# Minibinder mutations against a Bacteroidota response regulator receiver domain

The target is a response regulator receiver domain-containing protein from Bacteroidota.

Target sequence: MKNLKMILIEDDSKKIDDIRIYVTTKLKFPDFTVKESYQSGVKEILTNDYDLLLLDMSIPTFDKTPFESGGHYEKFGGYKVLKEIVRKKRPIKTILITMFDDFGESDISITLSQIDQSLAEQFAGLYLGSVFYNARENKWQEDLKRIIEEV

Starting binder: MTEEERALAERVRQLFSKFVLLALLYEIYAKRYAAAGGRDPELARELPRVRRLMQRTADEAERVIDRLEAAGGAPEMLAAMRRQLASFYAYLQ

Here is the predicted structure of the unmutated complex.
Amino acid sequence: MKNLKMILIEDDSKKIDDIRIYVTTKLKFPDFTVKESYQSGVKEILTNDYDLLLLDMSIPTFDKTPFESGGHYEKFGGYKVLKEIVRKKRPIKTILITMFDDFGESDISITLSQIDQSLAEQFAGLYLGSVFYNARENKWQEDLKRIIEEV
Amino acid sequence: MTEEERALAERVRQLFSKFVLLALLYEIYAKRYAAAGGRDPELARELPRVRRLMQRTADEAERVIDRLEAAGGAPEMLAAMRRQLASFYAYLQ
């Protein structure tokens, strides 16, 4: 596997730790940066080069501080990150990592496929697909590895 | 935290993630529908369907938060969850 410089934009501590440990220790990609908000993530991407972006759609506008909660959760934070990096001509191949599981409803599966298709069409050449993260299972690790191996 | 509390809290997080993805899909479809001049029969059908799924998702999250409260969930956690839920209902109007 070629060496890839990766950035994760995610604010959930458990999800961050799980992904960081897997990517750096099992997949052996030591160049791994984490940002926890829309603003800090975009600033980092605009000032440094990255090969791969791992992205959650629900991220806060600003980093949390002892005196602030990080602002309102940006319901389309991941989508806005994608639009911003294209607008600023900093395209990065991107994987969506989401906690959306299949709750046993066919509507859910169709909806996830529709989102993947829509993002792949809009961000052709950049959007690589989505990975379902579940803290109680390791399937997301296999799915993430599969996509990374095709970068 | 009890195993029941942990499971209910995880369920709320999953429903919140589901809502965000559905809202994203709704925004994408709404932009395409407007770009087509409101003349896309498939999107005219899909937009209300996605919105109904969003409504059901928010309603289910509310029920799970109520169960978490009844099971003894921490007040600070419940307050944060209810603030997020309120933002979802505001999005739906």
């Amino acid at each position: 596997m070629k060496n890839l410089k990766m950035i994760l934009i995610e604010d959930d501590s458990k999800k961050i730790d799980d992904i960081r440990i897997y990517v750096t220790t099992k997949l052996k990609f030591p160049d791994f940066t984490v940002k926890e908000s829309y603003q800090s993530g975009v600033k980092e991407i605009l000032t440094n080069d990255y090969d791969l972006l791992l992205l959650d759609m629900s991220i806060p506008t600003f980093d949390k501080t002892p005196f602030e909660s990080g602002g309102h959760y940006e319901k389309f934070g991941g989508y806005k990150v994608l639009k911003e990096i294209v607008r600023k001509k900093r395209p990065i191949k991107t994987i969506l990592i989401t906690m959306f599981d299949d709750f046993g409803e066919s509507d859910i599966s169709i909806t996830l496929s529709q989102i993947d298709q829509s993002l792949a069409e809009q961000f052709a050449g950049l959007y690589l697909g989505s990975v379902f993260y579940n803290a109680r299972e390791n399937k997301w690790q296999e799915d993430l590895k599969r996509i990374i191996e095709e970068v | 935290m009890t195993e029941e509390e942990r499971a209910l809290a995880e369920r709320v997080r999953q429903l919140f993630s589901k809502f965000v993805l559905l809202a994203l899909l709704y925004e994408i479809y709404a932009k395409r529908y407007a770009a087509a001049g409101g003349r896309d029969p498939e999107l005219a059908r899909e937009l209300p369907r996605v919105r109904r799924l969003m409504q059901r998702t928010a309603d289910e999250a509310e029920r799970v938060i109520d169960r978490l409260e009844a099971a003894g969930g921490a007040p600070e956690m419940l307050a944060a969850m209810r603030r997020q839920l309120a933002s979802f209902y505001a999005y739906l109007q």

All structures and binding effects described here are computed predictions, not measurements.

## Step 1: Q14R, L24M

Q14R and L24M together leave predicted binding about the same. On binder helix 1, position 14 moves from target F103 to M99, while the flexible methionine at 24 keeps target M57 and Y79 but trades F76 for L119. The whole binder shifts, apparently exchanging contacts for others of similar value. The starting sequence remains the working design.

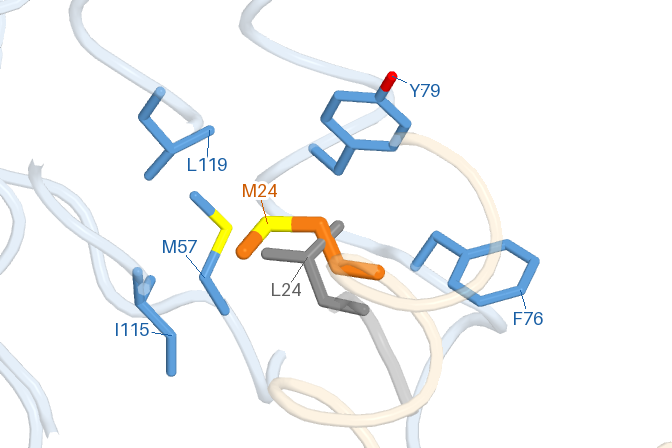
L24M beside target M57, F76, Y79 and L119, with the old side chain gray, the new one orange and target residues blue. Here and below, any dashes link polar atoms that lie close in one sampled model; the discussion ignores those that don't recur across predictions.

## Step 2: K18R

K18R is expected to help, and it enters the working design. The lysine in helix 1 lies against target F100, F103 and I108. Arginine keeps F100 and I108, lets go of F103 and forms a salt bridge with target E105. Its longer reach probably lets it cover the hydrophobic patch while pairing its charge at the edge.

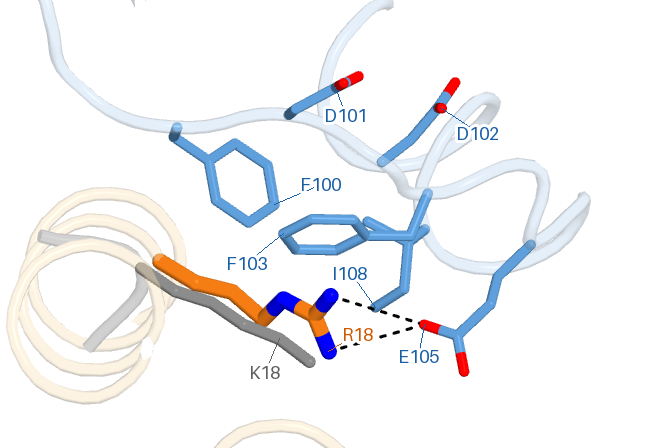
K18R with target F100, F103, E105 and I108.

## Step 3: L24I, R32K

The pair L24I and R32K is favored by the calculation, and both carry forward. Isoleucine meets target M57, F76 and Y79 as leucine does, and lysine preserves the salt bridge to target E121. The differences lie nearby: binder V20 reaches target S58, binder I28 reaches target Y79, and binder K31 no longer sits near the like charge of target K83. Helix 1 may seat better, though neither mutation can be credited alone.

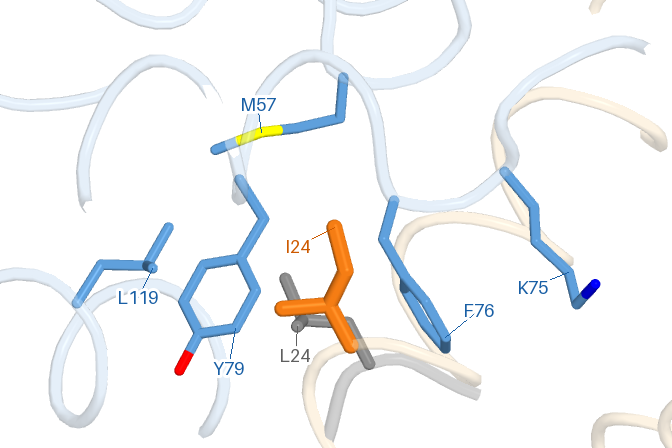
L24I among target M57, F76 and Y79.

## Step 4: R49K

R49K, on helix 2, is expected to hurt and is dropped. Arginine makes a salt bridge with target D107 and hydrogen bonds to target T111 and Q114, whereas lysine only rests against target I108. Binder L25 and Y29 also lose target Q114. Positive charge alone seems insufficient here, probably because lysine cannot match the spread of hydrogen bond donors in a guanidinium group.

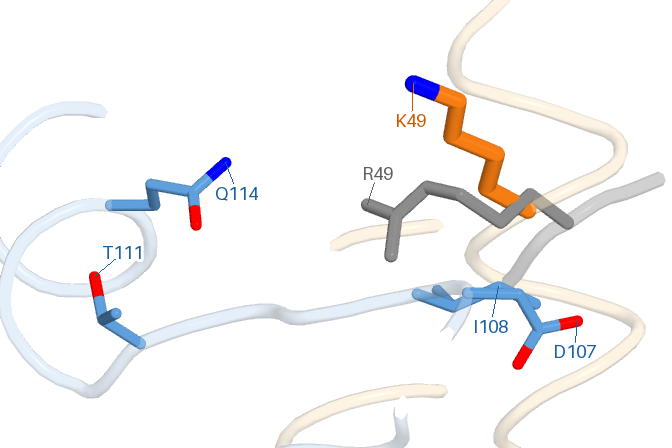
R49K near target D107, I108, T111 and Q114.

## Step 5: V20Q, A23W, L25V, L53H

Combining V20Q, A23W, L25V and L53H is strongly disfavored by the calculation. In the working design, V20 touches target M57, S58 and K75; A23 touches target F76; L25 meets target Q114 and I115; and L53, on helix 2, meets target D107, I108 and T111. The variant cannot be placed reliably, so its contacts are unknown. Altering the size or polarity of so many nonpolar contacts plausibly spoils the fit.

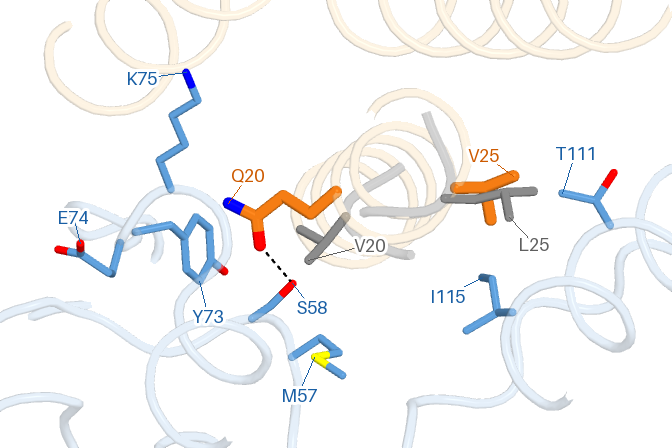
V20Q and L25V with target M57, S58, K75, T111 and I115.

## Step 6: I28R, E46K

I28R with E46K is expected to hurt a great deal. Position 28 leaves target Y79 and S118 for a salt bridge with target E121 and contact with Q122. The charge reversal at 46 replaces a hydrogen bond to target Q114 with a glancing touch on I108. The binder shifts and its L25 and Y29 also leave Q114, so the new salt bridge apparently cannot repay the losses.

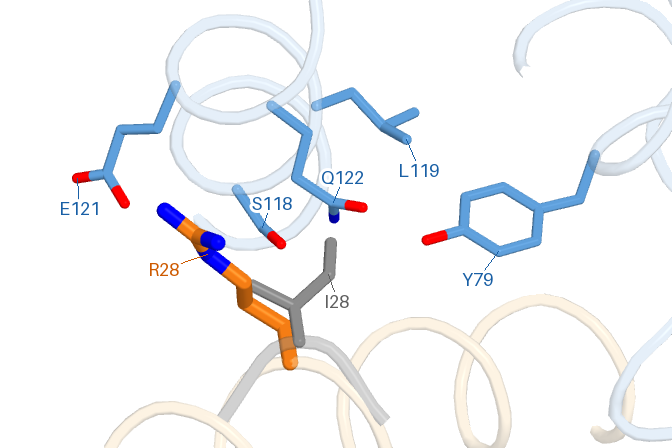
I28R beside target Y79, S118, E121 and Q122.

## Step 7: R13K, L21E, I24V, K31Q

Together, R13K, L21E, I24V and K31Q are expected to help, and all join the working design. Glutamate at 21 keeps leucine's contacts with target M57 and F100, loses I115 and hydrogen bonds to target T98. Binder S17 now bonds to both T98 and the backbone of target F100.

Binder K13 retains the salt bridge to target D12, the smaller V24 keeps only target Y79, and Q31 just grazes that ring. The hydrogen bonds around T98 may outweigh the lost hydrophobic contact, but no mutation is tested alone.

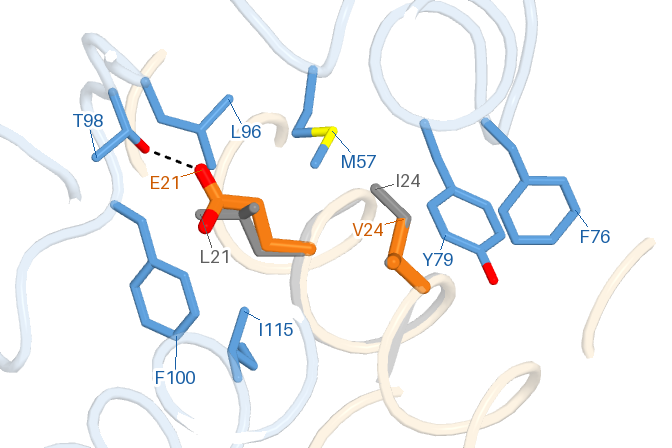
L21E and I24V with target M57, Y79, T98 and F100.

## Step 8: R11Y, S17L, V24H, Q31F

The set R11Y, S17L, V24H and Q31F is heavily disfavored by the calculation. No dependable complex emerges. In the working design, R11 lies on target F103, and V24 and Q31 face target Y79. One likely problem is that leucine lacks the hydroxyl with which S17 can bond to target T98 and the F100 backbone.

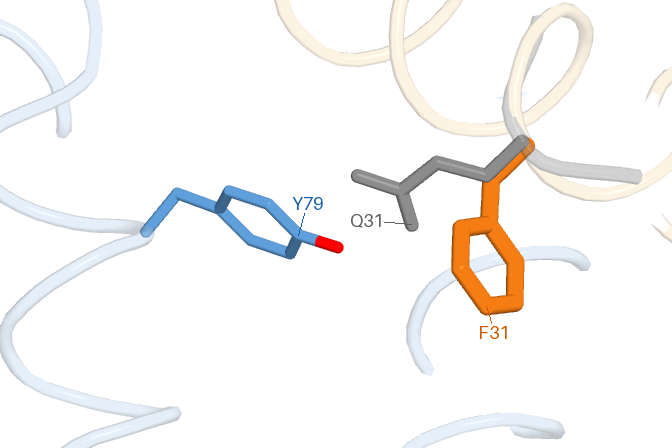
Q31F near target Y79, with the variant laid onto the earlier design's pose.

## Step 9: S17W, K32Y

S17W plus K32Y is expected to hurt badly. Tryptophan puts a large ring where serine fits against target T98, M99 and F100, and tyrosine removes the charge that pairs with target E121. Crowding and a lost salt bridge are reasonable suspects, although the variant's placement is too uncertain to confirm either.

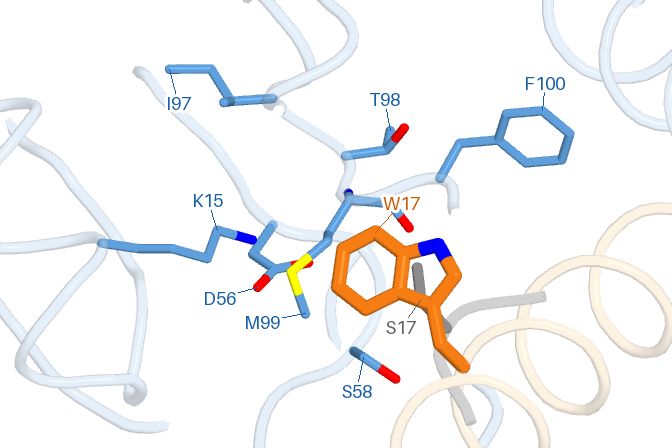
S17W beside target T98, M99 and F100.

## Step 10: Q14N, V20E, K32H, L53Q

With Q14N, V20E, K32H and L53Q, the binder is strongly disfavored by the calculation. Its position is unresolved, leaving only the old contacts as a guide. Polar groups replace V20, beside target M57, and L53, beside target I108. Asparagine shortens the reach toward target M99 and F103, and mostly neutral histidine is a poor partner for target E121.

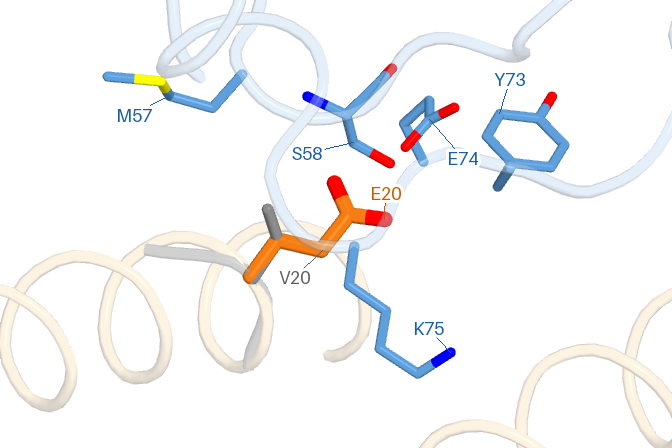
V20E near target M57, S58 and K75, with the variant overlaid on the earlier design's pose.

## Step 11: L22P, L25E

L22P and L25E are expected to hurt severely. The leucine at 22 contacts target F100 and T111, and the one at 25 contacts target Q114 and I115. Proline probably disrupts the middle of helix 1, while glutamate would bring a charge against I115. There is no trustworthy bound model to separate these effects.

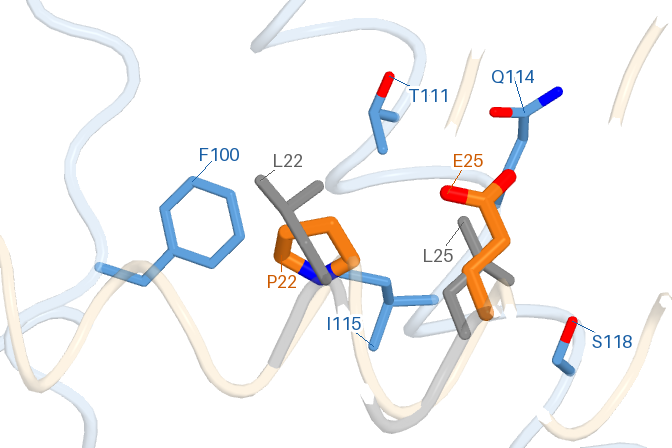
L25E and L22P near target F100, T111, Q114 and I115, with the variant superimposed on the earlier design's pose.

## Step 12: K13V, R18S, L25M, L53K

K13V, R18S, L25M and L53K make a variant sharply disfavored by the calculation. Its contacts cannot be read with confidence. Valine and serine cannot maintain the salt bridges to target D12 and E105, and serine is too short to cover target F100, F103 and I108 as arginine does. Replacing the leucines facing target I115 and I108 may add to the cost.

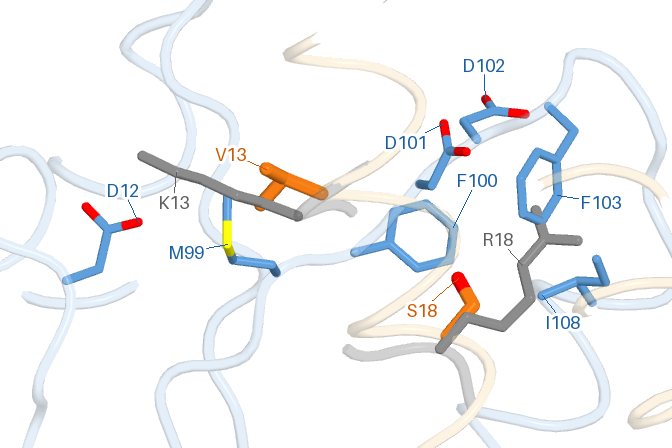
R18S and K13V with target D12, M99, F100, F103 and I108.

## Step 13: L22V

L22V comes out roughly neutral in the calculation, so the working design keeps leucine. Valine touches the same target residues, F100 and T111, which suggests that a smaller hydrophobic side chain suffices. Elsewhere, binder Y29 gains target Q114, while binder R18 loses its hydrogen bond to the target D101 backbone and binder R56 its salt bridge with target E105.

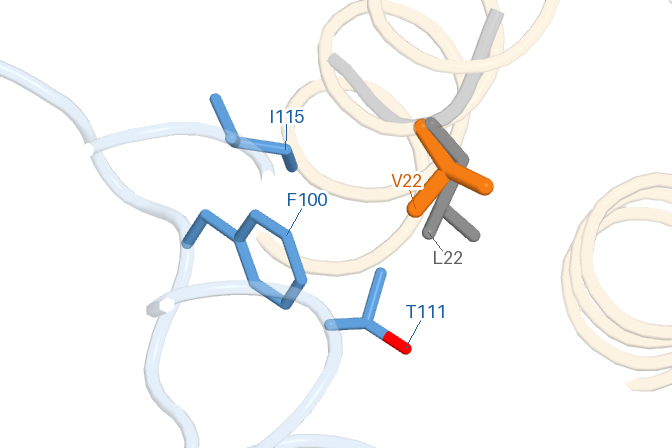
L22V beside target F100, T111 and I115.

## Step 14: R11L, V24Y, L25I, S87E

Introducing R11L, V24Y, L25I and S87E is expected to hurt greatly. No clear binding arrangement results. Tyrosine may be too bulky where V24 meets target Y79, and isoleucine branches differently from the leucine against target Q114 and I115. The changes at 11, beside target F103, and at 87, which skims target K75 from helix 3, could also contribute.

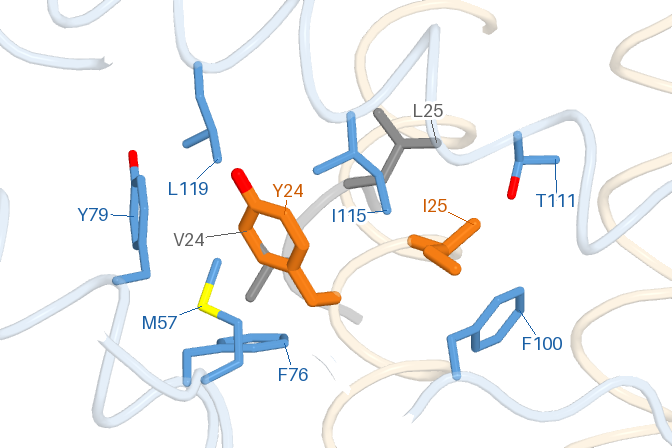
V24Y and L25I with target M57, F76, Y79 and I115.

## Step 15: A7W, R18F, L53S, Q84I

The combination of A7W, R18F, L53S and Q84I is disfavored by the calculation. Phenylalanine at 18 nestles among target F100, I108, T111 and L112 but forfeits the E105 salt bridge and the D101 backbone bond. Serine at 53 has no lasting target contact. Binder W7 leans on target R136 and I84 stays against target Y73, which apparently does not offset those losses.

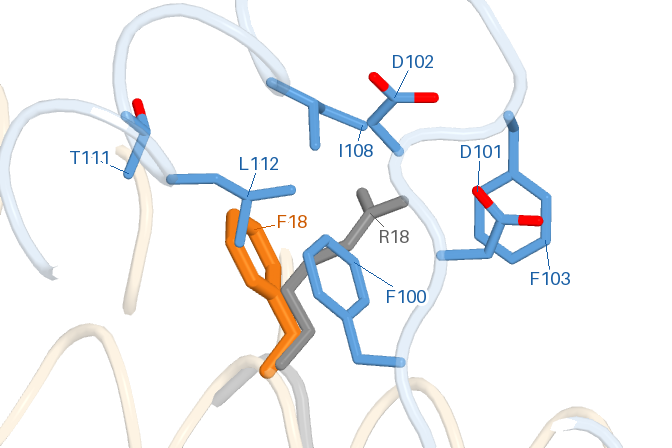
R18F among target F100, I108, T111 and L112.

## Step 16: A7E, E10Y, E21L, Q84R

A7E, E10Y, E21L and Q84R make little net difference to predicted binding and are not kept. Binder E7 forms a salt bridge with target R136, Y10 hydrogen bonds to target N134 and the A135 backbone, and R84 bonds to target S58. Leucine at 21 trades the hydrogen bond to target T98 for wider contact, including target L96 and I115. However, binder R11 and Q14 both lose target F103, so gains and losses may cancel.

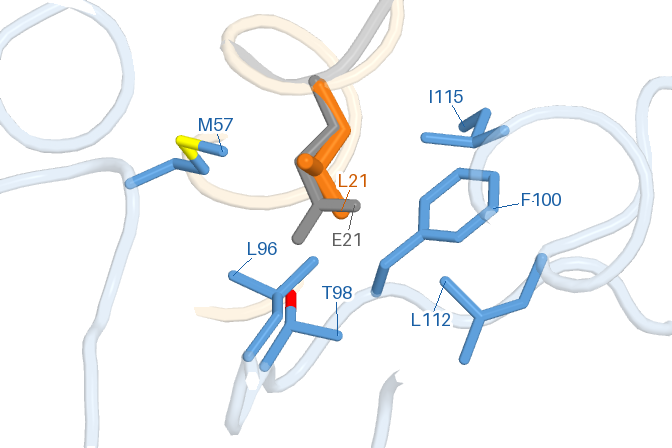
E21L with target M57, L96, T98, F100 and I115.

## Step 17: E10D, V24I, L25V, L53R

Taken together, E10D, V24I, L25V and L53R are expected to hurt substantially. The modelled complex is too uncertain to interpret. Isoleucine at 24 is already tolerated in step 3, so suspicion falls more on the shorter side chains at 10 and 25, facing target M99 and I115 respectively, and on the charge replacing L53 beside target I108.

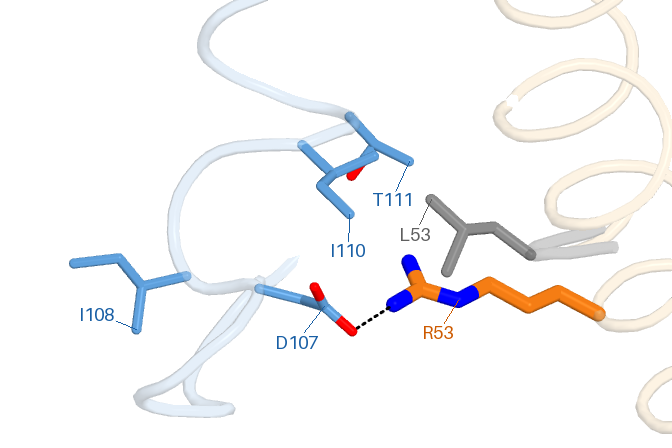
L53R near target D107, I108, I110 and T111.

## The final design and what this target wants

The best design overall is the one from step 7, carrying R13K, K18R, L21E, L24V, K31Q and R32K. It is strongly favored by the calculation over the start.

Final binder: MTEEERALAERVKQLFSRFVELAVLYEIYAQKYAAAGGRDPELARELPRVRRLMQRTADEAERVIDRLEAAGGAPEMLAAMRRQLASFYAYLQ

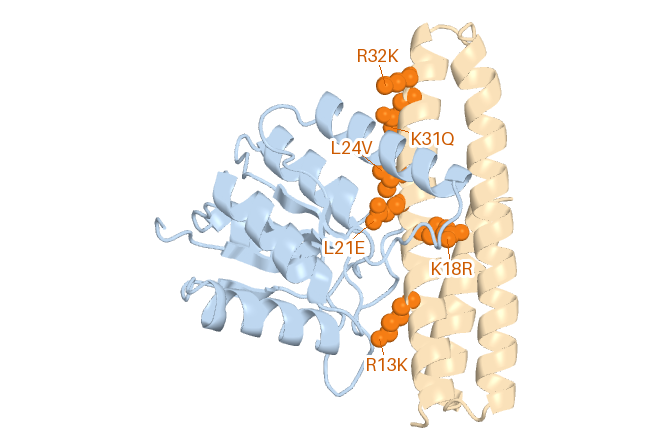
The final complex, with the target pale blue, the binder pale orange and side chains that differ from the start as orange spheres.

The predictions favor a helix 1 that covers target M57, Y79, F100 and I115, anchored by polar contacts. The clearest evidence, from single mutations, is for arginine over lysine at binder position 18, reaching target E105, and at 49 on helix 2, engaging target D107, T111 and Q114. Position 22 accepts leucine or valine.

Other preferences come from grouped mutations and are less certain. Favored binders have a small hydrogen bonding serine at 17, valine at 20, a modest aliphatic side chain at 24, leucines at 25 and 53, and isoleucine at 28. They keep positive charges at 13 and 32 for target D12 and E121, and glutamate at 46 for target Q114. Position 21 accommodates either leucine or a glutamate that bonds to target T98.

The predictions argue against bulk at 17, aromatic rings at 24, proline within helix 1, and polar or charged replacements at 20, 25, 28 and 53. Extra contacts at the rim bring no predicted gain in these variants when established ones are lost alongside them.